Nanobody substitutions against a Thermosporothrix CdiI immunity protein

The target is a CdiI immunity protein domain-containing protein from Thermosporothrix, or possibly one domain of it: MDIVLDTVCTFDKVVNQFLAEYCEIGEDLRITDDELFHEFRQYWLQVTHDDHYPALLGQFRVYLTEHGYRSSSGKHPEWYGLTLRKR

The starting binder is a 114-residue nanobody: QVQLQESGGGLVQAGGSLRLSCAASGSIGDSDIAGWYRQAPGKQREFVAISRSGSRFYAGSVKGRFTISRDNAKNTVYLQMNSLEPEDTAVYYCNVLDAFDEYWGQGTQVTVSA

In silico complex, binder last:
Amino acid sequence: MDIVLDTVCTFDKVVNQFLAEYCEIGEDLRITDDELFHEFRQYWLQVTHDDHYPALLGQFRVYLTEHGYRSSSGKHPEWYGLTLRKR
Amino acid sequence: QVQLQESGGGLVQAGGSLRLSCAASGSIGDSDIAGWYRQAPGKQREFVAISRSGSRFYAGSVKGRFTISRDNAKNTVYLQMNSLEPEDTAVYYCNVLDAFDEYWGQGTQVTVSA
């Protein structure tokens, strides 16, 4: 129980930081799943140094879905409502 | 730690309006994501609306009927709900996401009768 709660808290905090620092929200914004996860995975590795976190992509997608970001289906899914901040 | 308290829920007839308020115990910054989610009995919690720095994003089912707004001086987030439908019946939760933490309110019941 405690291990699961700690893992969820750590994952949620890193995702929250990623959204705050690397993303912007908006009605007409979208980004491909591939591009978004590429940036998230790089961020995850940079801040946690953990390249063995189980089902990282799947958990990231669940988090986004639970927070209102919907993805399209198909070979190249896109997320609506967010994109990466310009560099 | 920020605490959130929703108010303004109740029973309303279809076609009616309600305004929900979410009072925060601490400051809500312009860069914080503030939003509303809802959960109907037996269903998963679903997104309603979020805002950040003047940008807004709505679920398709509420776009054009609901308006999210905020008053940072009062640390309060609002949801104006117009043209309510029975399918809008749910417990509505306030949510604030800062750079490190996510905060949820306890919810306020909205019931829309036919």

Numbering is sequential along each chain and follows no antibody scheme. All structures and outcomes here are computed predictions, and none has been checked by experiment.

The site combines target helix residues, including K13, N16, A20 and H67, with strands and loops around C23, I25, E27, Y69 and G81. The binder's framework residues Y37 and F47 rest against target H67, and its K63 forms a salt bridge with target E27. In CDR2, I50, R52 and F57 cover the area around target I25 and Y69. In CDR3, L97, D101 and E102 meet target N16, K13 and H67, respectively.

Each candidate is made from the best binder so far and compared with it. I call that binder the reference, and initially it is the starting design.

1. The binder bearing R to S at position 52 and F to R at position 57 is predicted to underperform the reference. In the reference, R52 hydrogen bonds to the backbone of target A20 and C23, while F57 lies against target E27, Y69 and G81. Serine probably cannot reach that backbone, and arginine replaces a flat ring with a flexible, charged chain. The candidate has no reliable modelled pose, so either change could be responsible.

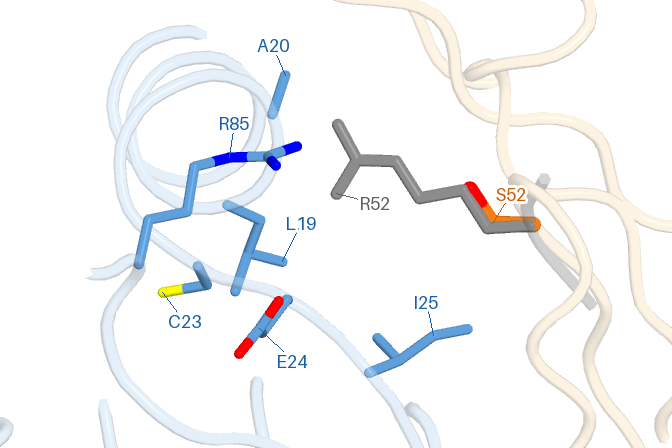
R to S at position 52, overlaid on the reference pose near target A20, C23 and I25, with the old side chain gray, the new one orange and target residues blue. Throughout, dashed lines are the polar contacts of just the one model drawn; the discussion ignores those that don't recur across predictions.

2. R to E at position 52, with A to G at position 99, lowers the binder's predicted affinity. R52 sits near target R85, so reversing its charge looks attractive on paper. However, glutamate cannot donate hydrogen bonds to backbone carbonyls as arginine can, which may matter more. A99 in CDR3 only grazes the target helix between K13 and A20, and its share of the loss is unknown.

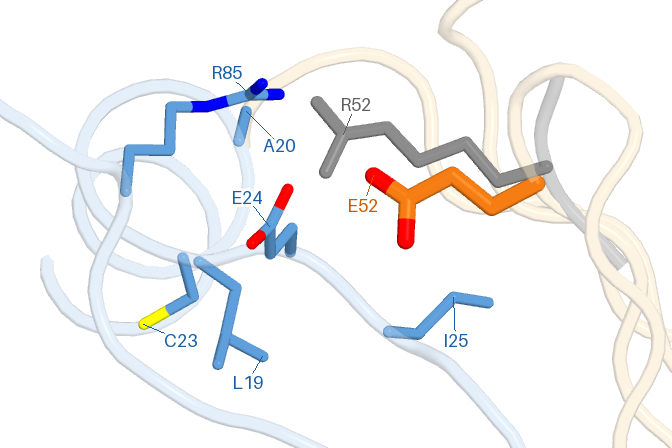
R to E at position 52, overlaid on the reference pose beside target A20, C23 and R85.

3. With I to L at position 33 and D to T at position 98, the modelled association is disfavored relative to the reference. I33 in CDR1 lightly touches target I25 and Y69, and D98 in CDR3 brushes target N16. Such marginal contacts do not explain the drop, though altered branching or the lost charge might change how the loops sit.

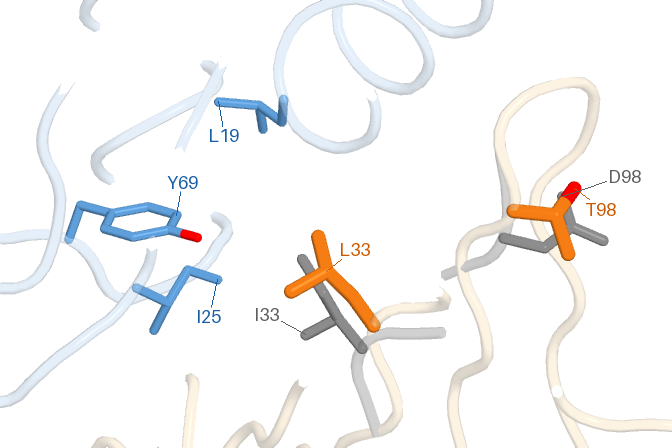
I to L at position 33 and D to T at position 98, with target L19, I25 and Y69.

4. The candidate with F to Y at position 100 is expected to bind more weakly than the reference. F100 in CDR3 skims target K13, N16 and Q17. Tyrosine adds only a hydroxyl, which might seem suited to these polar neighbors, yet the candidate cannot be placed on the target with confidence. The contacts offer no clear reason.

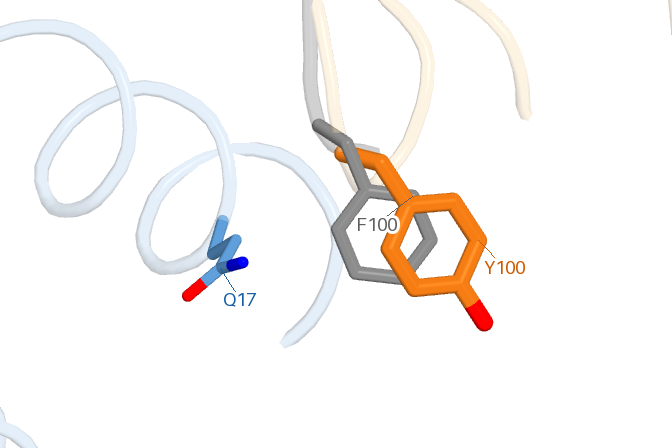
F to Y at position 100, beside target Q17.

5. Following F to Q at position 57 and D to T at position 98, the target is predicted to be bound less well than by the reference. Glutamine lacks the aromatic face that F57 presents to target Y69 and G81, so poorer packing is plausible. Candidate 3 also carries T98, however, and that substitution could contribute to both losses.

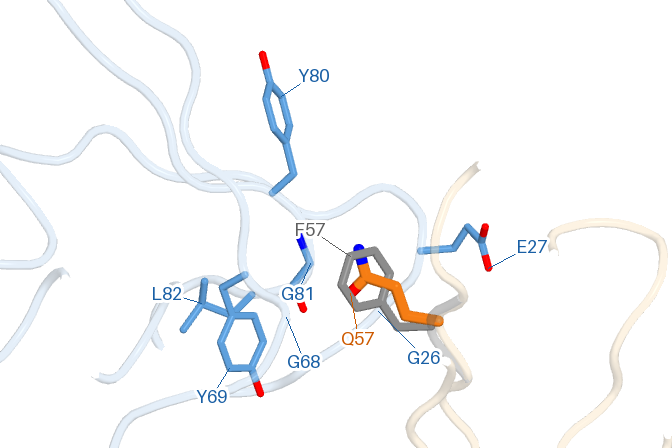
F to Q at position 57, overlaid on the reference pose near target E27, Y69 and G81.

6. S to E at position 55 probably makes a worse binder, going by the prediction. S55 is a small CDR2 residue at the edge of target I25. Glutamate brings bulk and negative charge toward a hydrophobic side chain flanked by target E24 and E27. Crowding or repulsion could follow, though there is no dependable pose to confirm either.

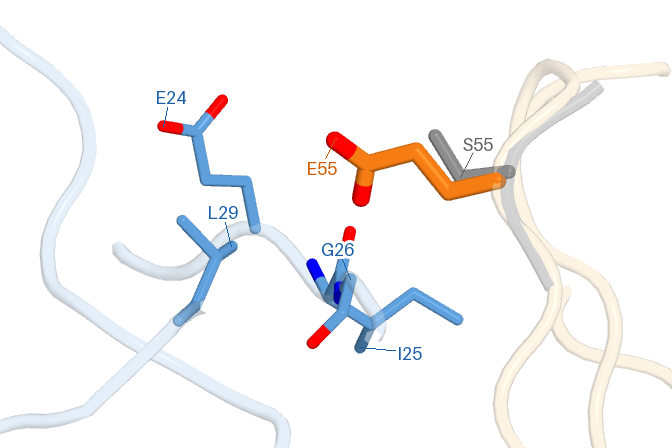
S to E at position 55, overlaid on the reference pose near target E24, I25 and G26.

7. The binder bearing R to E at position 52 and E to F at position 102 is computed to fall short of the reference. Besides giving up the donor groups of R52, it removes the carboxylate of E102, which hydrogen bonds to target H67. Phenylalanine could in principle stack on histidine, but its ring cannot replace that bond. The two effects cannot be separated here.

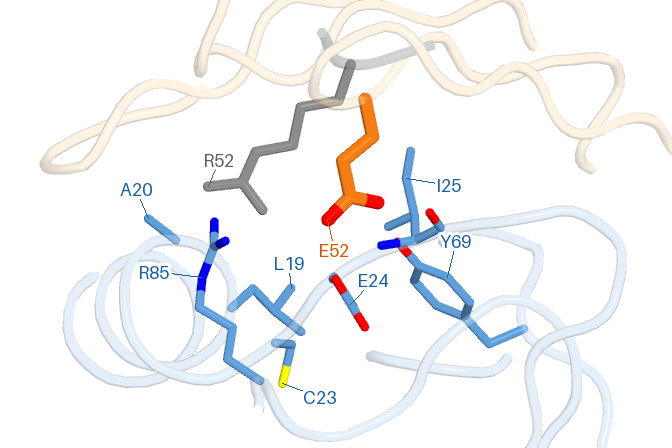
R to E at position 52, overlaid on the reference pose among target C23, I25, Y69 and R85.

8. R to V at position 52 renders the binder less potent in the prediction. This isolates position 52 and shows that replacing the arginine can be costly by itself. Valine removes the like charge near target R85 and could suit target I25, but its side chain makes no hydrogen bonds. Together with the serine and glutamate results, this suggests that reaching the target backbone is what counts.

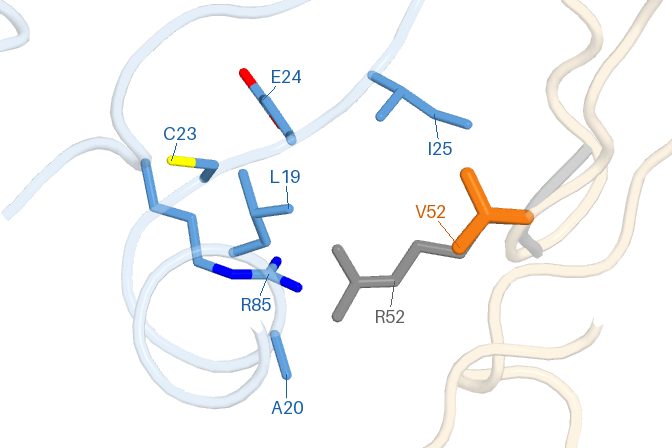
R to V at position 52, overlaid on the reference pose near target A20, C23 and I25.

9. For the binder carrying F to Y at position 57 and L to D at position 97, predicted association is less favorable than for the reference. Tyrosine preserves the ring that meets target Y69, whereas aspartate puts a charge where L97 lies against target N16. The cost of burying that charge makes position 97 my main suspect, but the pair does not prove it.

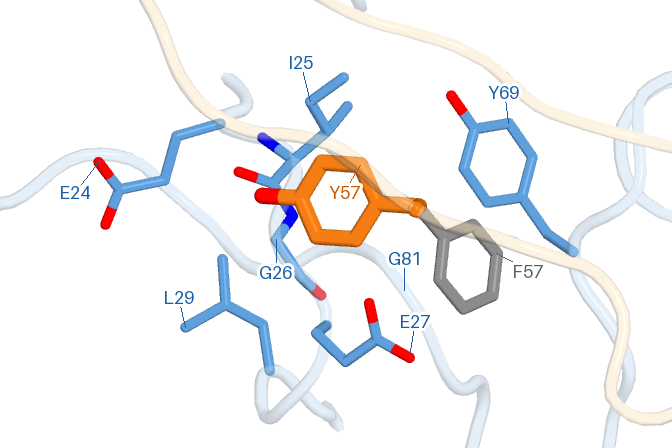
F to Y at position 57, overlaid on the reference pose near target E27, Y69 and G81.

10. The candidate with S to N at position 31 and Y to M at position 58 is predicted to bind more strongly than the reference. S31 in CDR1 has no stable target contact, while the longer N31 hydrogen bonds to target R85. M58 in CDR2 only brushes target E27, as the tyrosine does. Elsewhere, binder R56 gains a backbone-to-backbone hydrogen bond with target E27, and R52 loses its bond and packing with target A20. The N31 bond is a plausible source of the gain, although neither substitution is isolated. Both carry forward into the new reference.

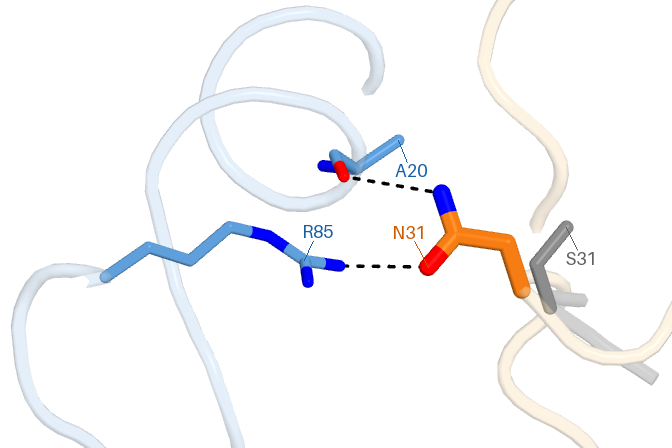
S to N at position 31, with target A20 and R85.

11. After L to I at position 97, the target is expected to be bound far better than by the reference. Both isomers rest against target N16, but isoleucine branches closer to the backbone. Binder I33 now packs against target L19 and binder K63 against target E27, while S55 eases away from target I25. A subtle reseating of the interface may explain so large a gain from so small a change. This candidate becomes the reference.

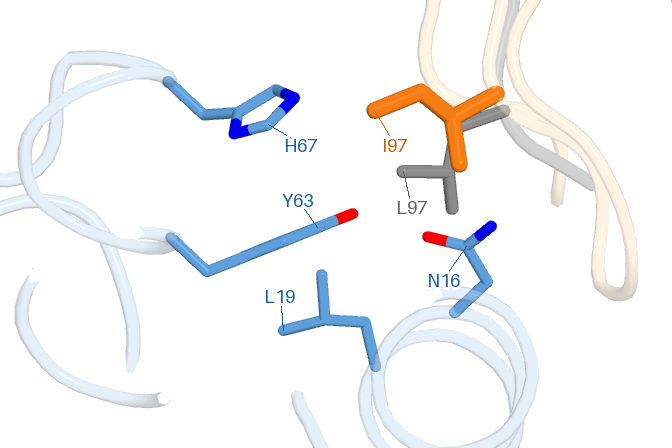
L to I at position 97, among target N16, L19, Y63 and H67.

12. S to Y at position 55 plus D to W at position 101 is modelled as probably a far worse binder. Tryptophan cannot keep the salt bridge between D101 and target K13. Tyrosine also puts a large ring where S55 just touches target I25 and G26. Lost charge pairing, crowding or both could be at work.

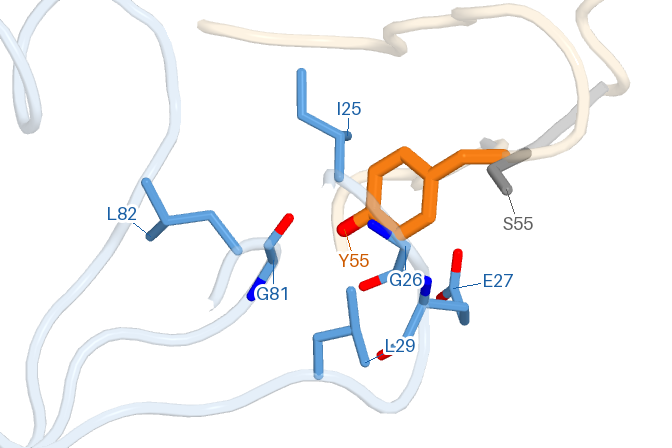
S to Y at position 55, overlaid on the reference pose near target I25, G26 and E27.

13. The binder bearing R to L at position 52 and D to Y at position 98 is predicted to underperform the reference by a wide margin. In this reference, R52 bonds to the backbone of target L19 and C23 and lies against target I25. Leucine could supply the packing but not the bonds, which fits the earlier replacements. Tyrosine adds bulk where D98 grazes target N16 and may compound the loss.

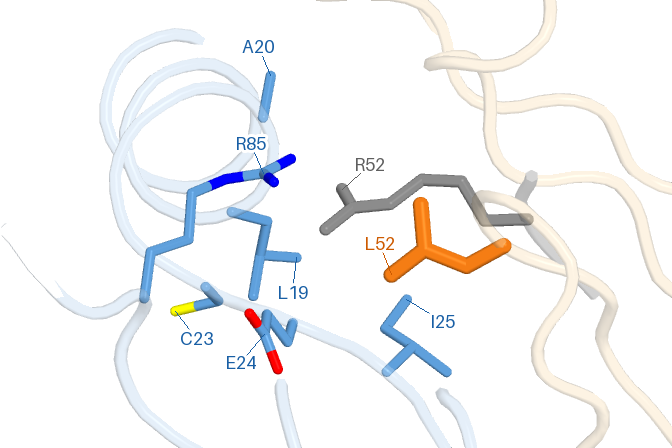
R to L at position 52, overlaid on the reference pose near target L19, C23 and I25.

14. F to W at position 57, with A to G at position 99, raises the binder's predicted affinity. W57 keeps the packing against target E27, Y80 and G81, exchanges target Y69 for R70, and hydrogen bonds to the backbone of target G68. Its indole offers a broader face and an NH donor that phenylalanine lacks. G99 skims the same helix residues as alanine. Binder R56 and F100 gain packing against target E27 and Q17, respectively, while K63 loses its packing and salt bridge with target E27. Tryptophan looks the likelier contributor, but glycine may help CDR3 settle. Both are kept in the new reference.

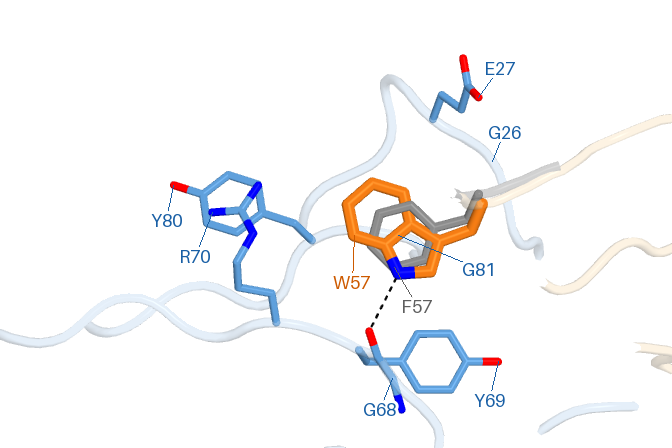
F to W at position 57, with target E27, G68, R70, Y80 and G81.

15. With S to D at position 51 and S to F at position 55, the computed association is strongly disfavored relative to the reference. S51 makes no lasting target contact, so any effect of aspartate may come through the shape of CDR2. Phenylalanine, like glutamate and tyrosine before it, enlarges position 55 beside target I25 and G26. Limited room there would fit all three results.

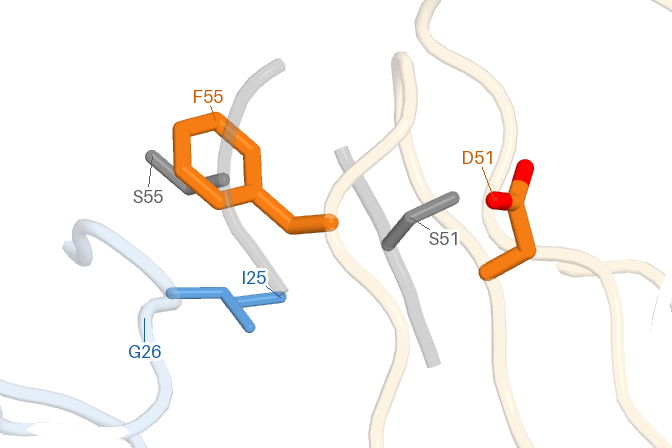
S to F at position 55 and S to D at position 51, with target I25 and G26.

16. The candidate with R to T at position 56 is predicted to bind about as strongly as the reference. This CDR2 residue bonds to target E27 backbone to backbone, and threonine preserves that bond. The arginine's packing disappears, while binder M58 gains a backbone hydrogen bond and K63 regains its salt bridge, both with target E27. These changes may offset each other. The reference keeps R56.

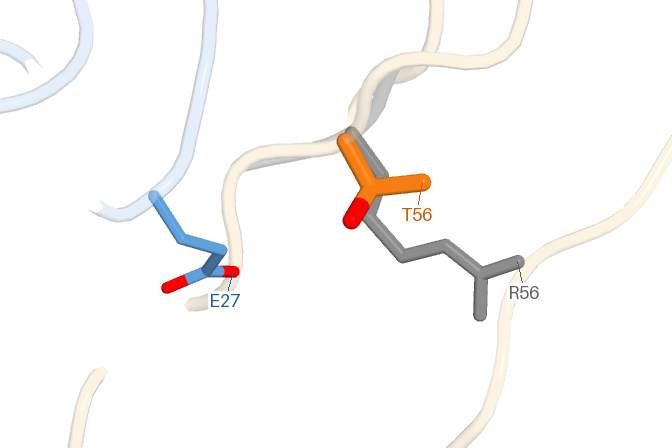
R to T at position 56, beside target E27.

17. Following R to E at position 52 and W to Y at position 57, the target is expected to be bound far less well than by the reference. Glutamate again lacks the donors that R52 offers the target backbone. Tyrosine is aromatic, but it is smaller than tryptophan and holds its donor elsewhere, so it may miss target G68. With no trustworthy pose, the blame cannot be divided.

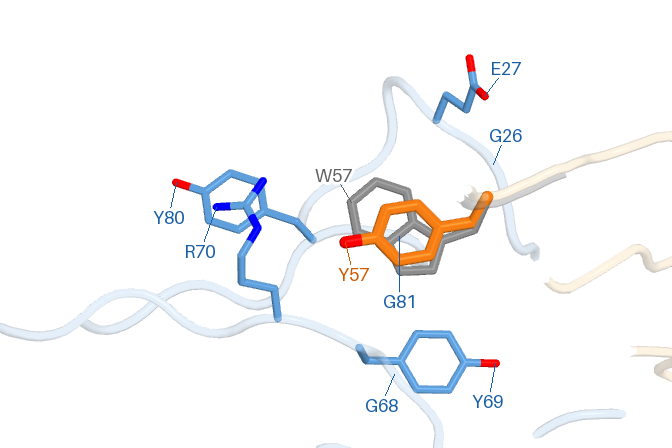
W to Y at position 57, overlaid on the reference pose near target G68, R70 and Y80.

18. R to G at position 56 plus G to M at position 99 probably gives a much worse binder, according to the prediction. Threonine is tolerated at 56, so losing the arginine side chain is unlikely to be the whole story. Glycine may loosen the backbone that pairs with target E27, and methionine may crowd the target helix near N16 and A20.

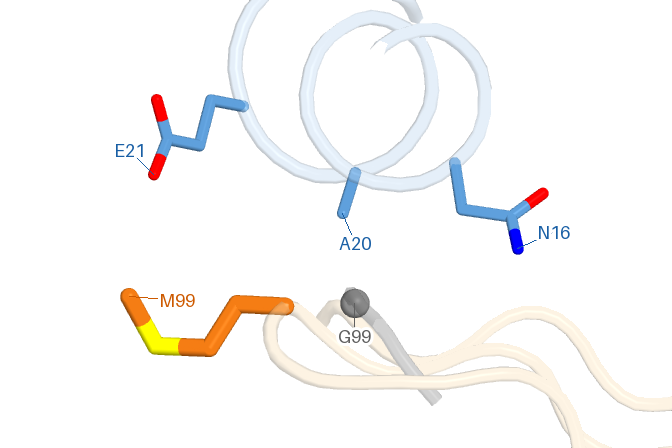
G to M at position 99, with target N16, A20 and E21.

The best design overall is candidate 14, which carries N31, W57, M58, I97 and G99 and is predicted to bind far better than the start, with a confidently modelled interface: QVQLQESGGGLVQAGGSLRLSCAASGSIGDNDIAGWYRQAPGKQREFVAISRSGSRWMAGSVKGRFTISRDNAKNTVYLQMNSLEPEDTAVYYCNVIDGFDEYWGQGTQVTVSA

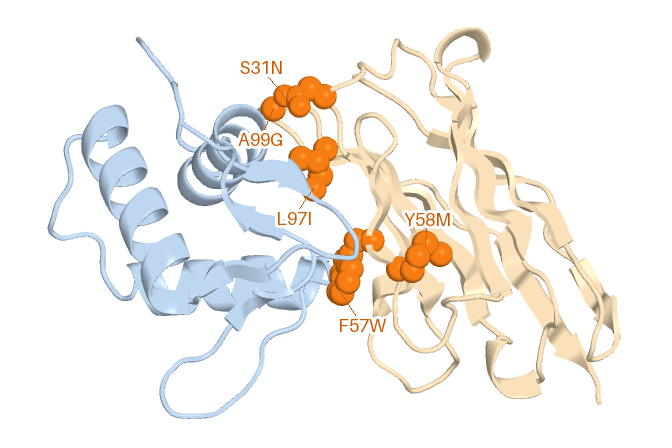
The final complex, with the target pale blue, the binder pale orange and side chains that differ from the start as orange spheres.

For this target, the predictions favor a CDR2 that combines packing with hydrogen bonds to exposed backbone. That means arginine at 52 for target L19 and C23, despite the nearby R85, and tryptophan at 57 for the surface around target G68, R70 and Y80. Position 56 pairs with target E27 through its backbone and accepts arginine or threonine. Outside CDR2, isoleucine at 97 against target N16 is the clearest single gain, and asparagine at 31 supplies a polar partner for target R85 and the A20 backbone.

The favored design also keeps hydrophobic I33 and I50 against target L19 and I25, respectively, and F100 against target Q17. Its acidic D101 pairs with target K13, while Y37, F47 and E102 surround target H67. The predictions argue most directly against replacing R52, or placing glutamate at 55 or tyrosine at 100. Paired substitutions suggest, less firmly, avoiding large side chains at 55 and 99, aspartate at 51 or 97, glycine at 56, and loss of the acids at 98, 101 and 102.